# Side-chain swaps in a minibinder against TusB

The target is the sulfurtransferase complex subunit TusB, from Gammaproteobacteria.

Target sequence: MPALHLLANPEAARTCLLAASDGDAVLLIGDGVFARRIAGRSGIRFGVLKDDAASRGLEPMAGLEVLTYDGFVEWVANFAKTVTWR

Starting binder sequence: SKEKEKKKAIKELEDLAKQAKGPNKKFFKDTAKHVKKKGSVDLKDLLRIYKKNFAKHPEAYKDFVQIIKKNKERSILMPLFAKLLIEIALQQ

The two are predicted to dock like this:
């Protein structure tokens, strides 16, 4: 069952990736945007919430889909469950 | 104008309530009542109304998200609903 992982704490990034399975997605929100180096694992979609990255002075990055609030709603709707990493 | 925005928000919420059942319908109706009474609604208000209506019905969350998704292109409240979903996720 595919899951959307909301990574809000960059220190939880490794644990999040260990829990994630192929077909899952990881979306960086809040302070989790600082964990942007976790992207690049085959079989997992990686994204970042645009406003949270922008408010912290982070530029758009390769390997991460940049999501607006519109895109966030799409992702939450498309996954069977959501897991938050704070 | 503020009165025009108020009426638009109320109409949107009432239209969403027509598409909804159970706790989802009550959420949109309660939110519309709030706007009628107070003139506007913010994230704090939405979170309170959400918790009231979904506390005993966690299974209704999936339908809530689908209703928002279906209507996001024409919703003036979509940014506020998105912020609500983010806040729900962060408080879990």

All structures and binding outcomes here are computed predictions, not measurements.

1. The binder's Lys69, in helix 4, lies against TusB's Ala77, salt-bridges to its Glu74 and hydrogen-bonds to its Asn78. What would you expect K69R to do to binding? It is predicted to strengthen it, and this design becomes the baseline. Arg69 gives up both polar links but lies across TusB's Val73, Glu74 and Ala77, so its longer side chain may help by covering more of that helix.

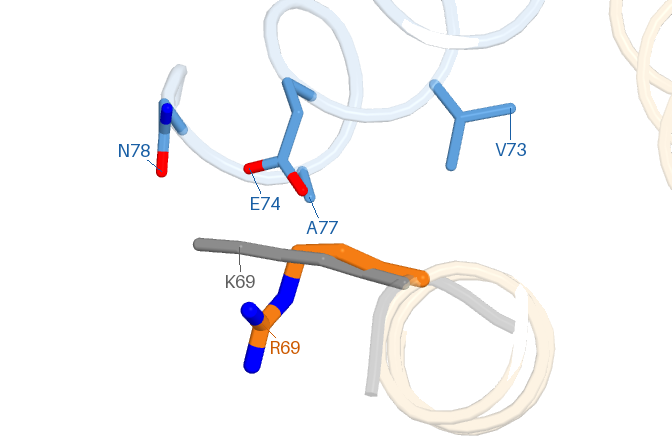
K69R beside TusB's Val73, Glu74, Ala77 and Asn78, with the old side chain gray, the new one orange and target residues blue. Only one of the repeated predictions is pictured each time, with dashes for its possible hydrogen bonds; a bond that most other predictions lack is treated as absent in the text.

2. The binder's Gln91, ending helix 5, grazes TusB's Arg86. Is Q91F a neutral swap? No, it is predicted to be highly detrimental. Phe91 makes a backbone hydrogen bond to that arginine, while among other shifts the binder's Lys72 loses its salt bridge to TusB's Asp70. The ring apparently finds nothing to nestle against, though the contacts do not explain so large a drop.

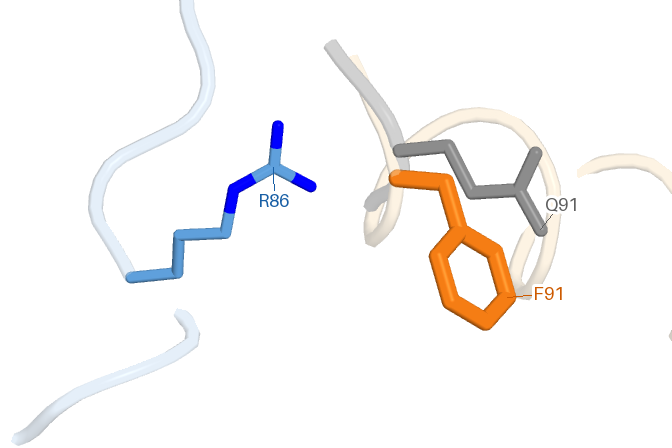
Q91F beside TusB's Arg86.

3. The binder's Ala82, in helix 5, rests on TusB's Tyr69. Does A82L give better affinity than the baseline? No, predicted affinity is poorer. Leucine still meets the tyrosine, but the binder's Ile68 and Lys72 let go of TusB's Val73 and Asp70, respectively. The added bulk may wedge the surfaces apart.

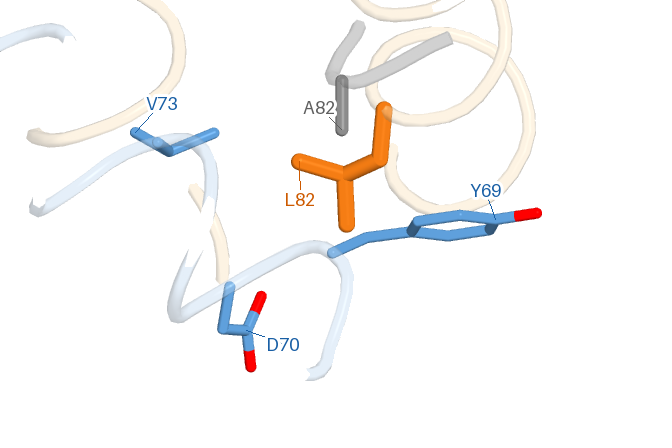
A82L beside TusB's Tyr69, Asp70 and Val73.

4. The binder's Arg69 covers TusB's Val73, Glu74 and Ala77, while Ala89 in binder helix 5 offers only a backbone hydrogen bond to TusB's Thr84. Is it true that R69M with A89L would impair recognition? No, predicted recognition improves, and both swaps enter the baseline. Met69 keeps the same neighbors, and Leu89 trades the hydrogen bond for packing against TusB's Leu6, Val76 and Thr82. Filling this largely nonpolar patch is the likely benefit, although the round isolates neither swap.

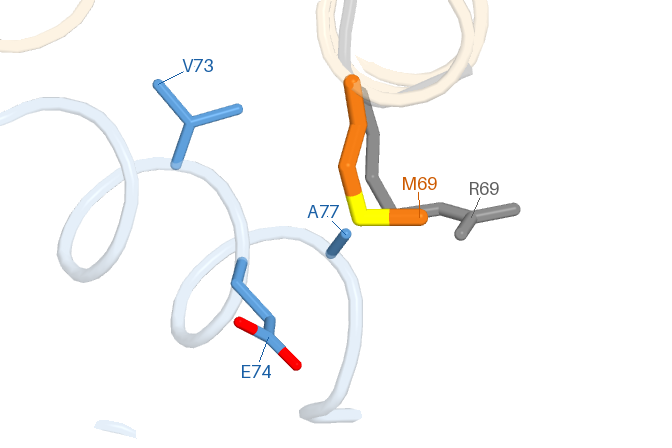
R69M beside TusB's Val73, Glu74 and Ala77.

5. The binder's Leu89 sits among TusB's Leu6, Val76 and Thr82, and binder Gln91 skims TusB's Arg86. What should L89Y with Q91W do to binding? Probably weaken it, according to the prediction. Tyr89 reaches the same patch and Trp91 stays peripheral, but the binder's Leu85 and Leu90 lose their packing on TusB's Val76 and Thr84. Tyrosine may be too bulky here, though either swap could be responsible.

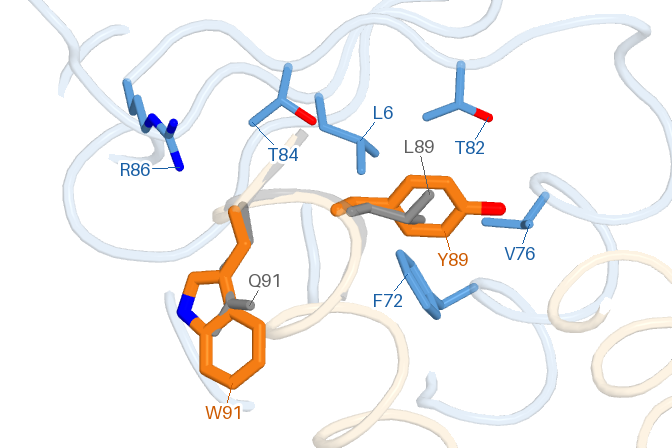
L89Y and Q91W with TusB's Leu6, Val76, Thr82, Thr84 and Arg86.

6. In binder helix 5, Ile86 leans on TusB's Phe72, a turn from where Leu89 fills its patch. Is I86Y with L89R neutral? No, the pair is predicted to be very damaging. The binder shifts position, bringing Tyr86 onto TusB's Glu74 and Ala77, while Arg89 hydrogen-bonds to the backbone of TusB's Asp70. The original nonpolar site probably cannot accommodate a larger ring and a charge together.

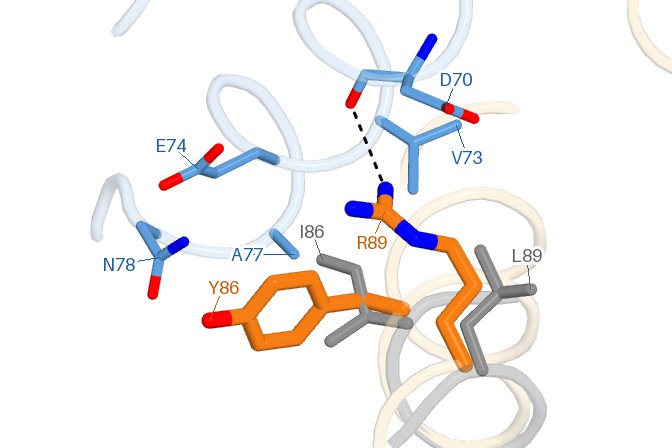
L89R and I86Y near TusB's Asp70, Glu74 and Ala77, with the old binder laid onto the new pose.

7. The binder's Leu90, next to Leu89 and its patch, touches TusB's Thr84 and makes a backbone hydrogen bond to TusB's Arg86. Does L89Y with L90K beat the baseline's affinity? No, predicted affinity is far poorer. The binder cannot be placed reliably, so there are no new contacts to read. Replacing adjacent leucines with more polar residues plausibly undermines this end of the helix.

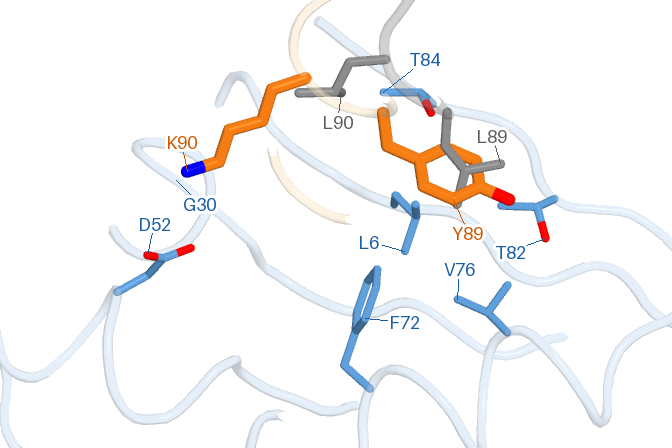
L89Y and L90K with TusB's Leu6, Phe72, Val76, Thr82 and Thr84.

8. The binder's Gln66, in helix 4, only brushes TusB's Ala77, and binder Ala82 meets TusB's Tyr69. Q66K with A82L would impair recognition: true? True, and severely, in the prediction. Lys66 finds no lasting partner. Leu82 reaches TusB's Tyr69 and Val73, but the binder's Pro79 and Lys83 come off that tyrosine. Crowding would agree with round 3, though Q66K may add to the cost.

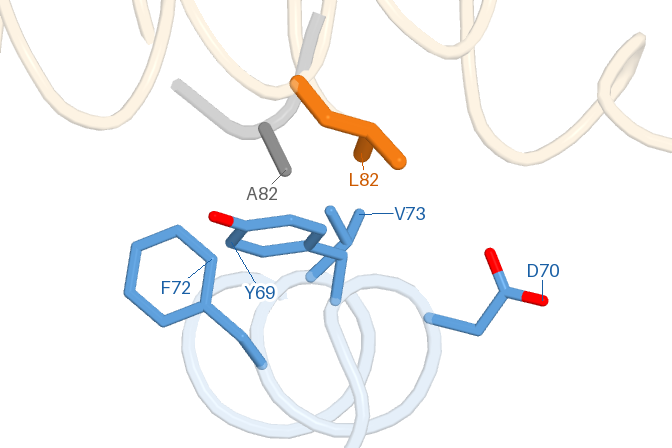
A82L amid TusB's Tyr69, Asp70, Phe72 and Val73.

9. The binder's Met78, in helix 5, lightly touches TusB's Asp70 and Val73, while binder Leu89 occupies the patch around TusB's Leu6. What would you expect of M78Q with L89A? Binding is predicted to weaken greatly. Gln78 hydrogen-bonds to TusB's Asp70, but Ala89 has only a backbone bond to TusB's Thr84, and binder Leu85 leaves TusB's Phe72 and Val76. The new hydrogen bonds seem a poor substitute for nonpolar packing.

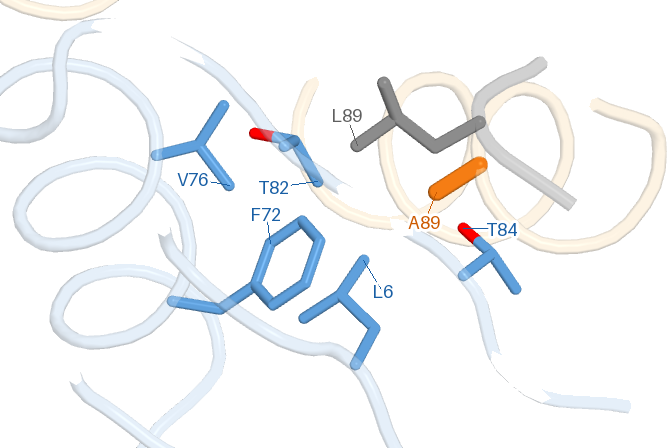
L89A with TusB's Leu6, Phe72, Val76, Thr82 and Thr84.

10. Start again from the binder's loosely engaged Met78 and well-packed Leu89. Is M78A with L89A neutral? No, it is predicted to be strongly detrimental, and no dependable arrangement of the complex emerges. Since round 9 shares L89A, suspicion falls on the missing leucine, but both rounds also remove the methionine.

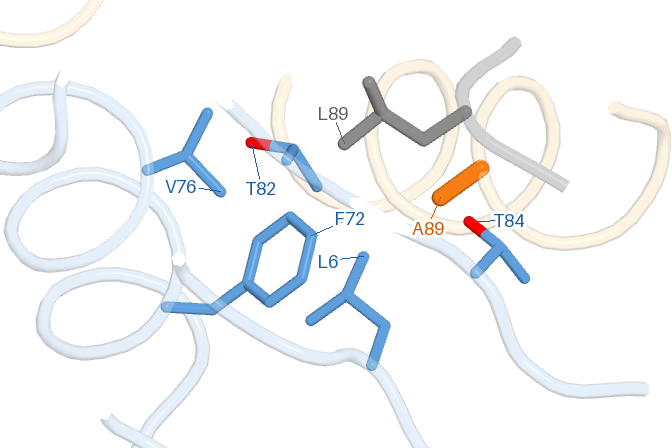
L89A near TusB's Leu6, Val76 and Thr82.

11. The binder's Ala82 and Lys83 both contact TusB's Tyr69. Does A82Q with K83E improve on the baseline's affinity? No, computed affinity is much poorer. Gln82 keeps the tyrosine, reaches TusB's Val73 and hydrogen-bonds to its Asp70, yet the binder's Glu83 and Pro79 both lose the ring. Bulk at 82 may again interfere, and a negative charge at 83 may sit badly near the acidic aspartate.

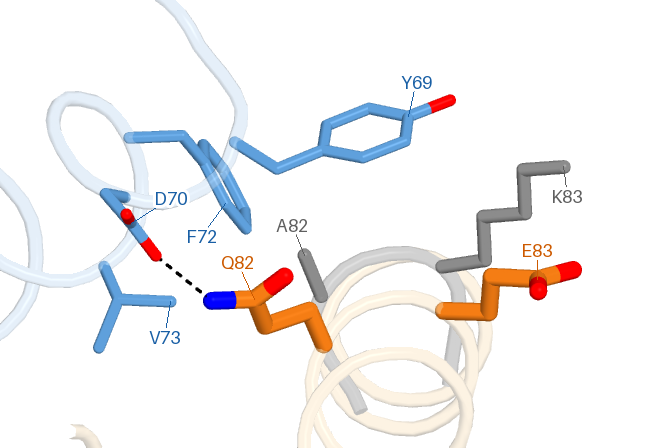
A82Q and K83E beside TusB's Tyr69, Asp70 and Val73.

12. The binder's Ala82 presents just a methyl group to TusB's Tyr69. Is it true that A82P would impair recognition? Yes, predicted recognition suffers. Pro82 adds contact with TusB's Val73, but the binder's Pro79 and Val65 part from TusB's Tyr69 and Val76, respectively. Proline is bulkier than alanine and lacks the backbone NH a helix uses, so it may both crowd and distort this spot.

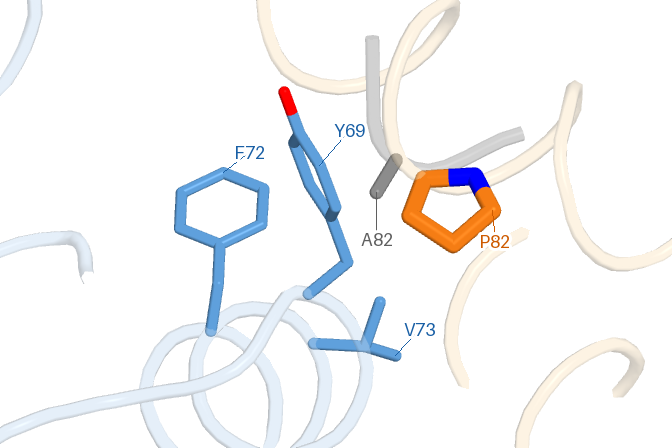
A82P beside TusB's Tyr69, Phe72 and Val73.

13. The binder's Met69 spans TusB's Val73, Glu74 and Ala77, and the binder's terminal Gln92 hardly reaches TusB's Thr84 and Arg86. What, if anything, should M69L with Q92V do to binding? Probably nothing: the prediction is about level, and the baseline stays. Leu69 retains TusB's Val73 and Glu74, while Val92 merely grazes its Thr84. Position 69 seems to tolerate different side chains with enough hydrocarbon to lie along the target helix.

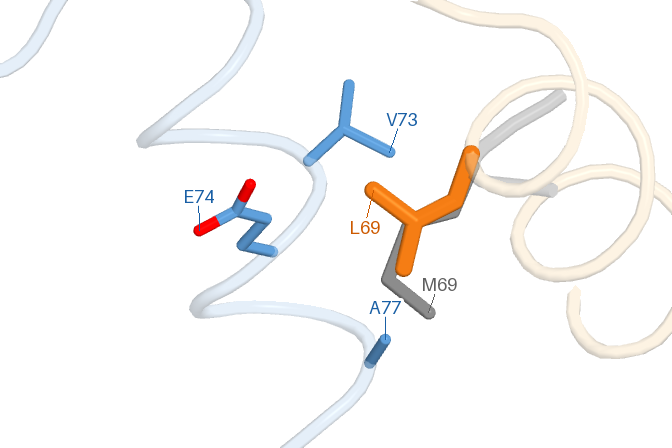
M69L beside TusB's Val73, Glu74 and Ala77.

14. In binder helix 4, Ile68 touches TusB's Val73, and Met69 covers TusB's Val73, Glu74 and Ala77. Is I68L with M69R neutral? No, it is predicted to be beneficial, and both swaps join the baseline. Leu68 keeps the valine contact, while Arg69 salt-bridges to TusB's Glu74 and hydrogen-bonds to its Asn78. The binder's Glu73 also gains a backbone hydrogen bond to TusB's Asp70. These polar links may explain the gain, but leucine's shape could contribute too.

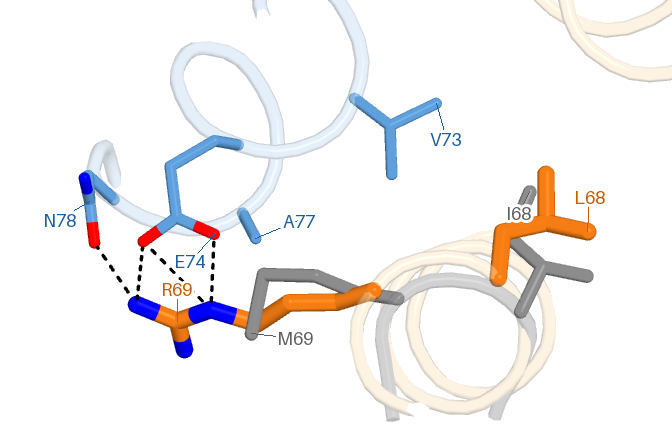
M69R and I68L with TusB's Val73, Glu74, Ala77 and Asn78.

15. The binder's Lys62, in helix 4, just reaches TusB's Ala80, and binder Leu90 engages TusB's Thr84 and Arg86. Does K62A with L90V give better affinity than the baseline? No, modelled affinity is poorer. Ala62 has no stable contact, and Val90 keeps leucine's partners. Farther off, the binder's Leu68, Lys72 and Glu73 lose interactions with TusB's Val73, Glu74 and Asp70, respectively. The local contacts do not reveal which swap is responsible.

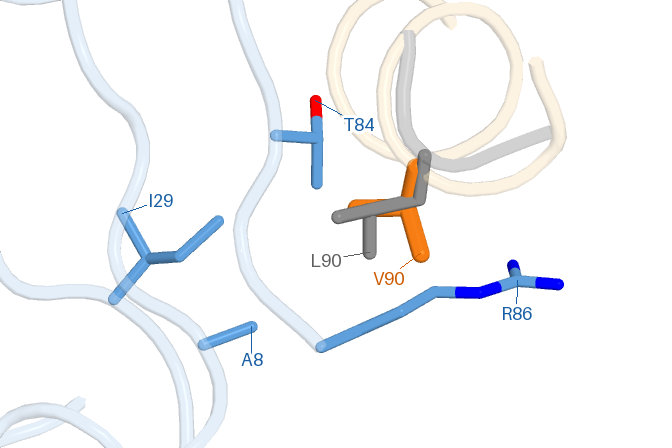
L90V with TusB's Ala8, Ile29, Thr84 and Arg86.

16. The binder's loop residue Glu73 bonds through its backbone to TusB's Asp70, and binder Ala82 rests on TusB's Tyr69. E73Q with A82R would impair recognition: true? True, predicted recognition falls sharply. Gln73 disengages. Arg82 meets TusB's Tyr69 and Val73 and salt-bridges to its Asp70, but the binder's Val65, Lys72 and Pro79 all lose packing. This fits a size limit at 82, although E73Q may share the blame.

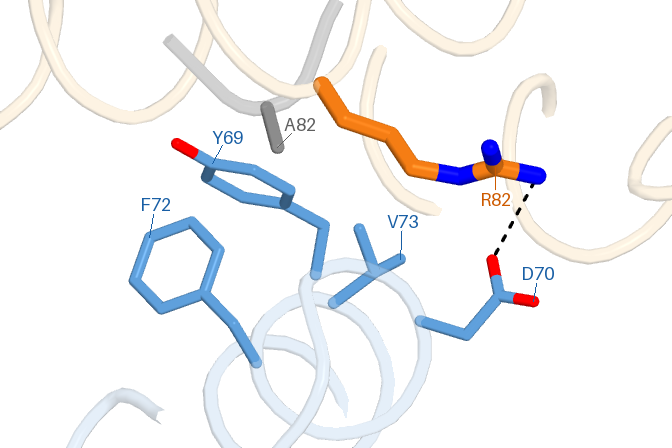
A82R beside TusB's Tyr69, Asp70, Phe72 and Val73.

The best design comes from round 14. It carries I68L, K69R and A89L, has a confidently modelled interface, and is predicted to bind far better than the starting binder.

Final sequence: SKEKEKKKAIKELEDLAKQAKGPNKKFFKDTAKHVKKKGSVDLKDLLRIYKKNFAKHPEAYKDFVQILRKNKERSILMPLFAKLLIEILLQQ

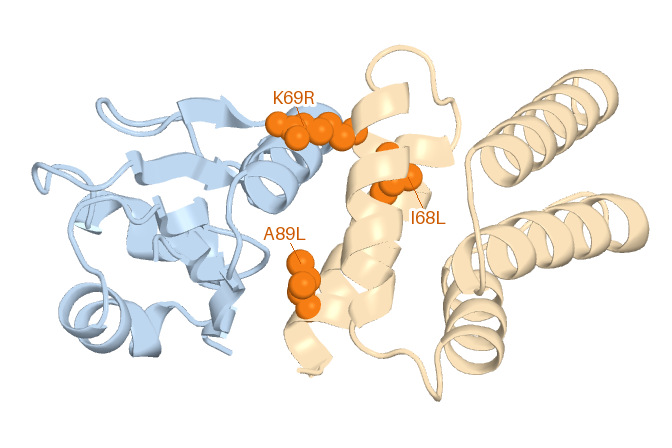
The final complex, with TusB pale blue, the binder pale orange and side chains that differ from the start as orange spheres.

The predictions favor a nonpolar face built from binder helices 4 and 5. Leucine suits position 89, where it meets TusB's Leu6, Val76 and Thr82. Every design that replaces it fares worse, though always with a second swap present. The binder's Val65, Leu68, Leu85 and Ile86 extend that face over TusB's Phe72, Val73, Val76 and Ala77, while binder Leu90 holds TusB's Thr84 and Arg86. Binder position 82 does best as alanine, apparently leaving room for its neighbors Met78 and Pro79 around TusB's Tyr69.

At the polar edge, the predictions favor arginine at binder position 69, able to reach TusB's Glu74 and Asn78, with binder Lys72 alongside the same acidic stretch. They disfavor larger residues or proline at 82, tiny, aromatic or charged replacements at 89, and aromatic rings at 91. Paired swaps also argue against shortening or charging position 90. On this target, a new hydrogen bond or salt bridge is not expected to repay the loss of close packing.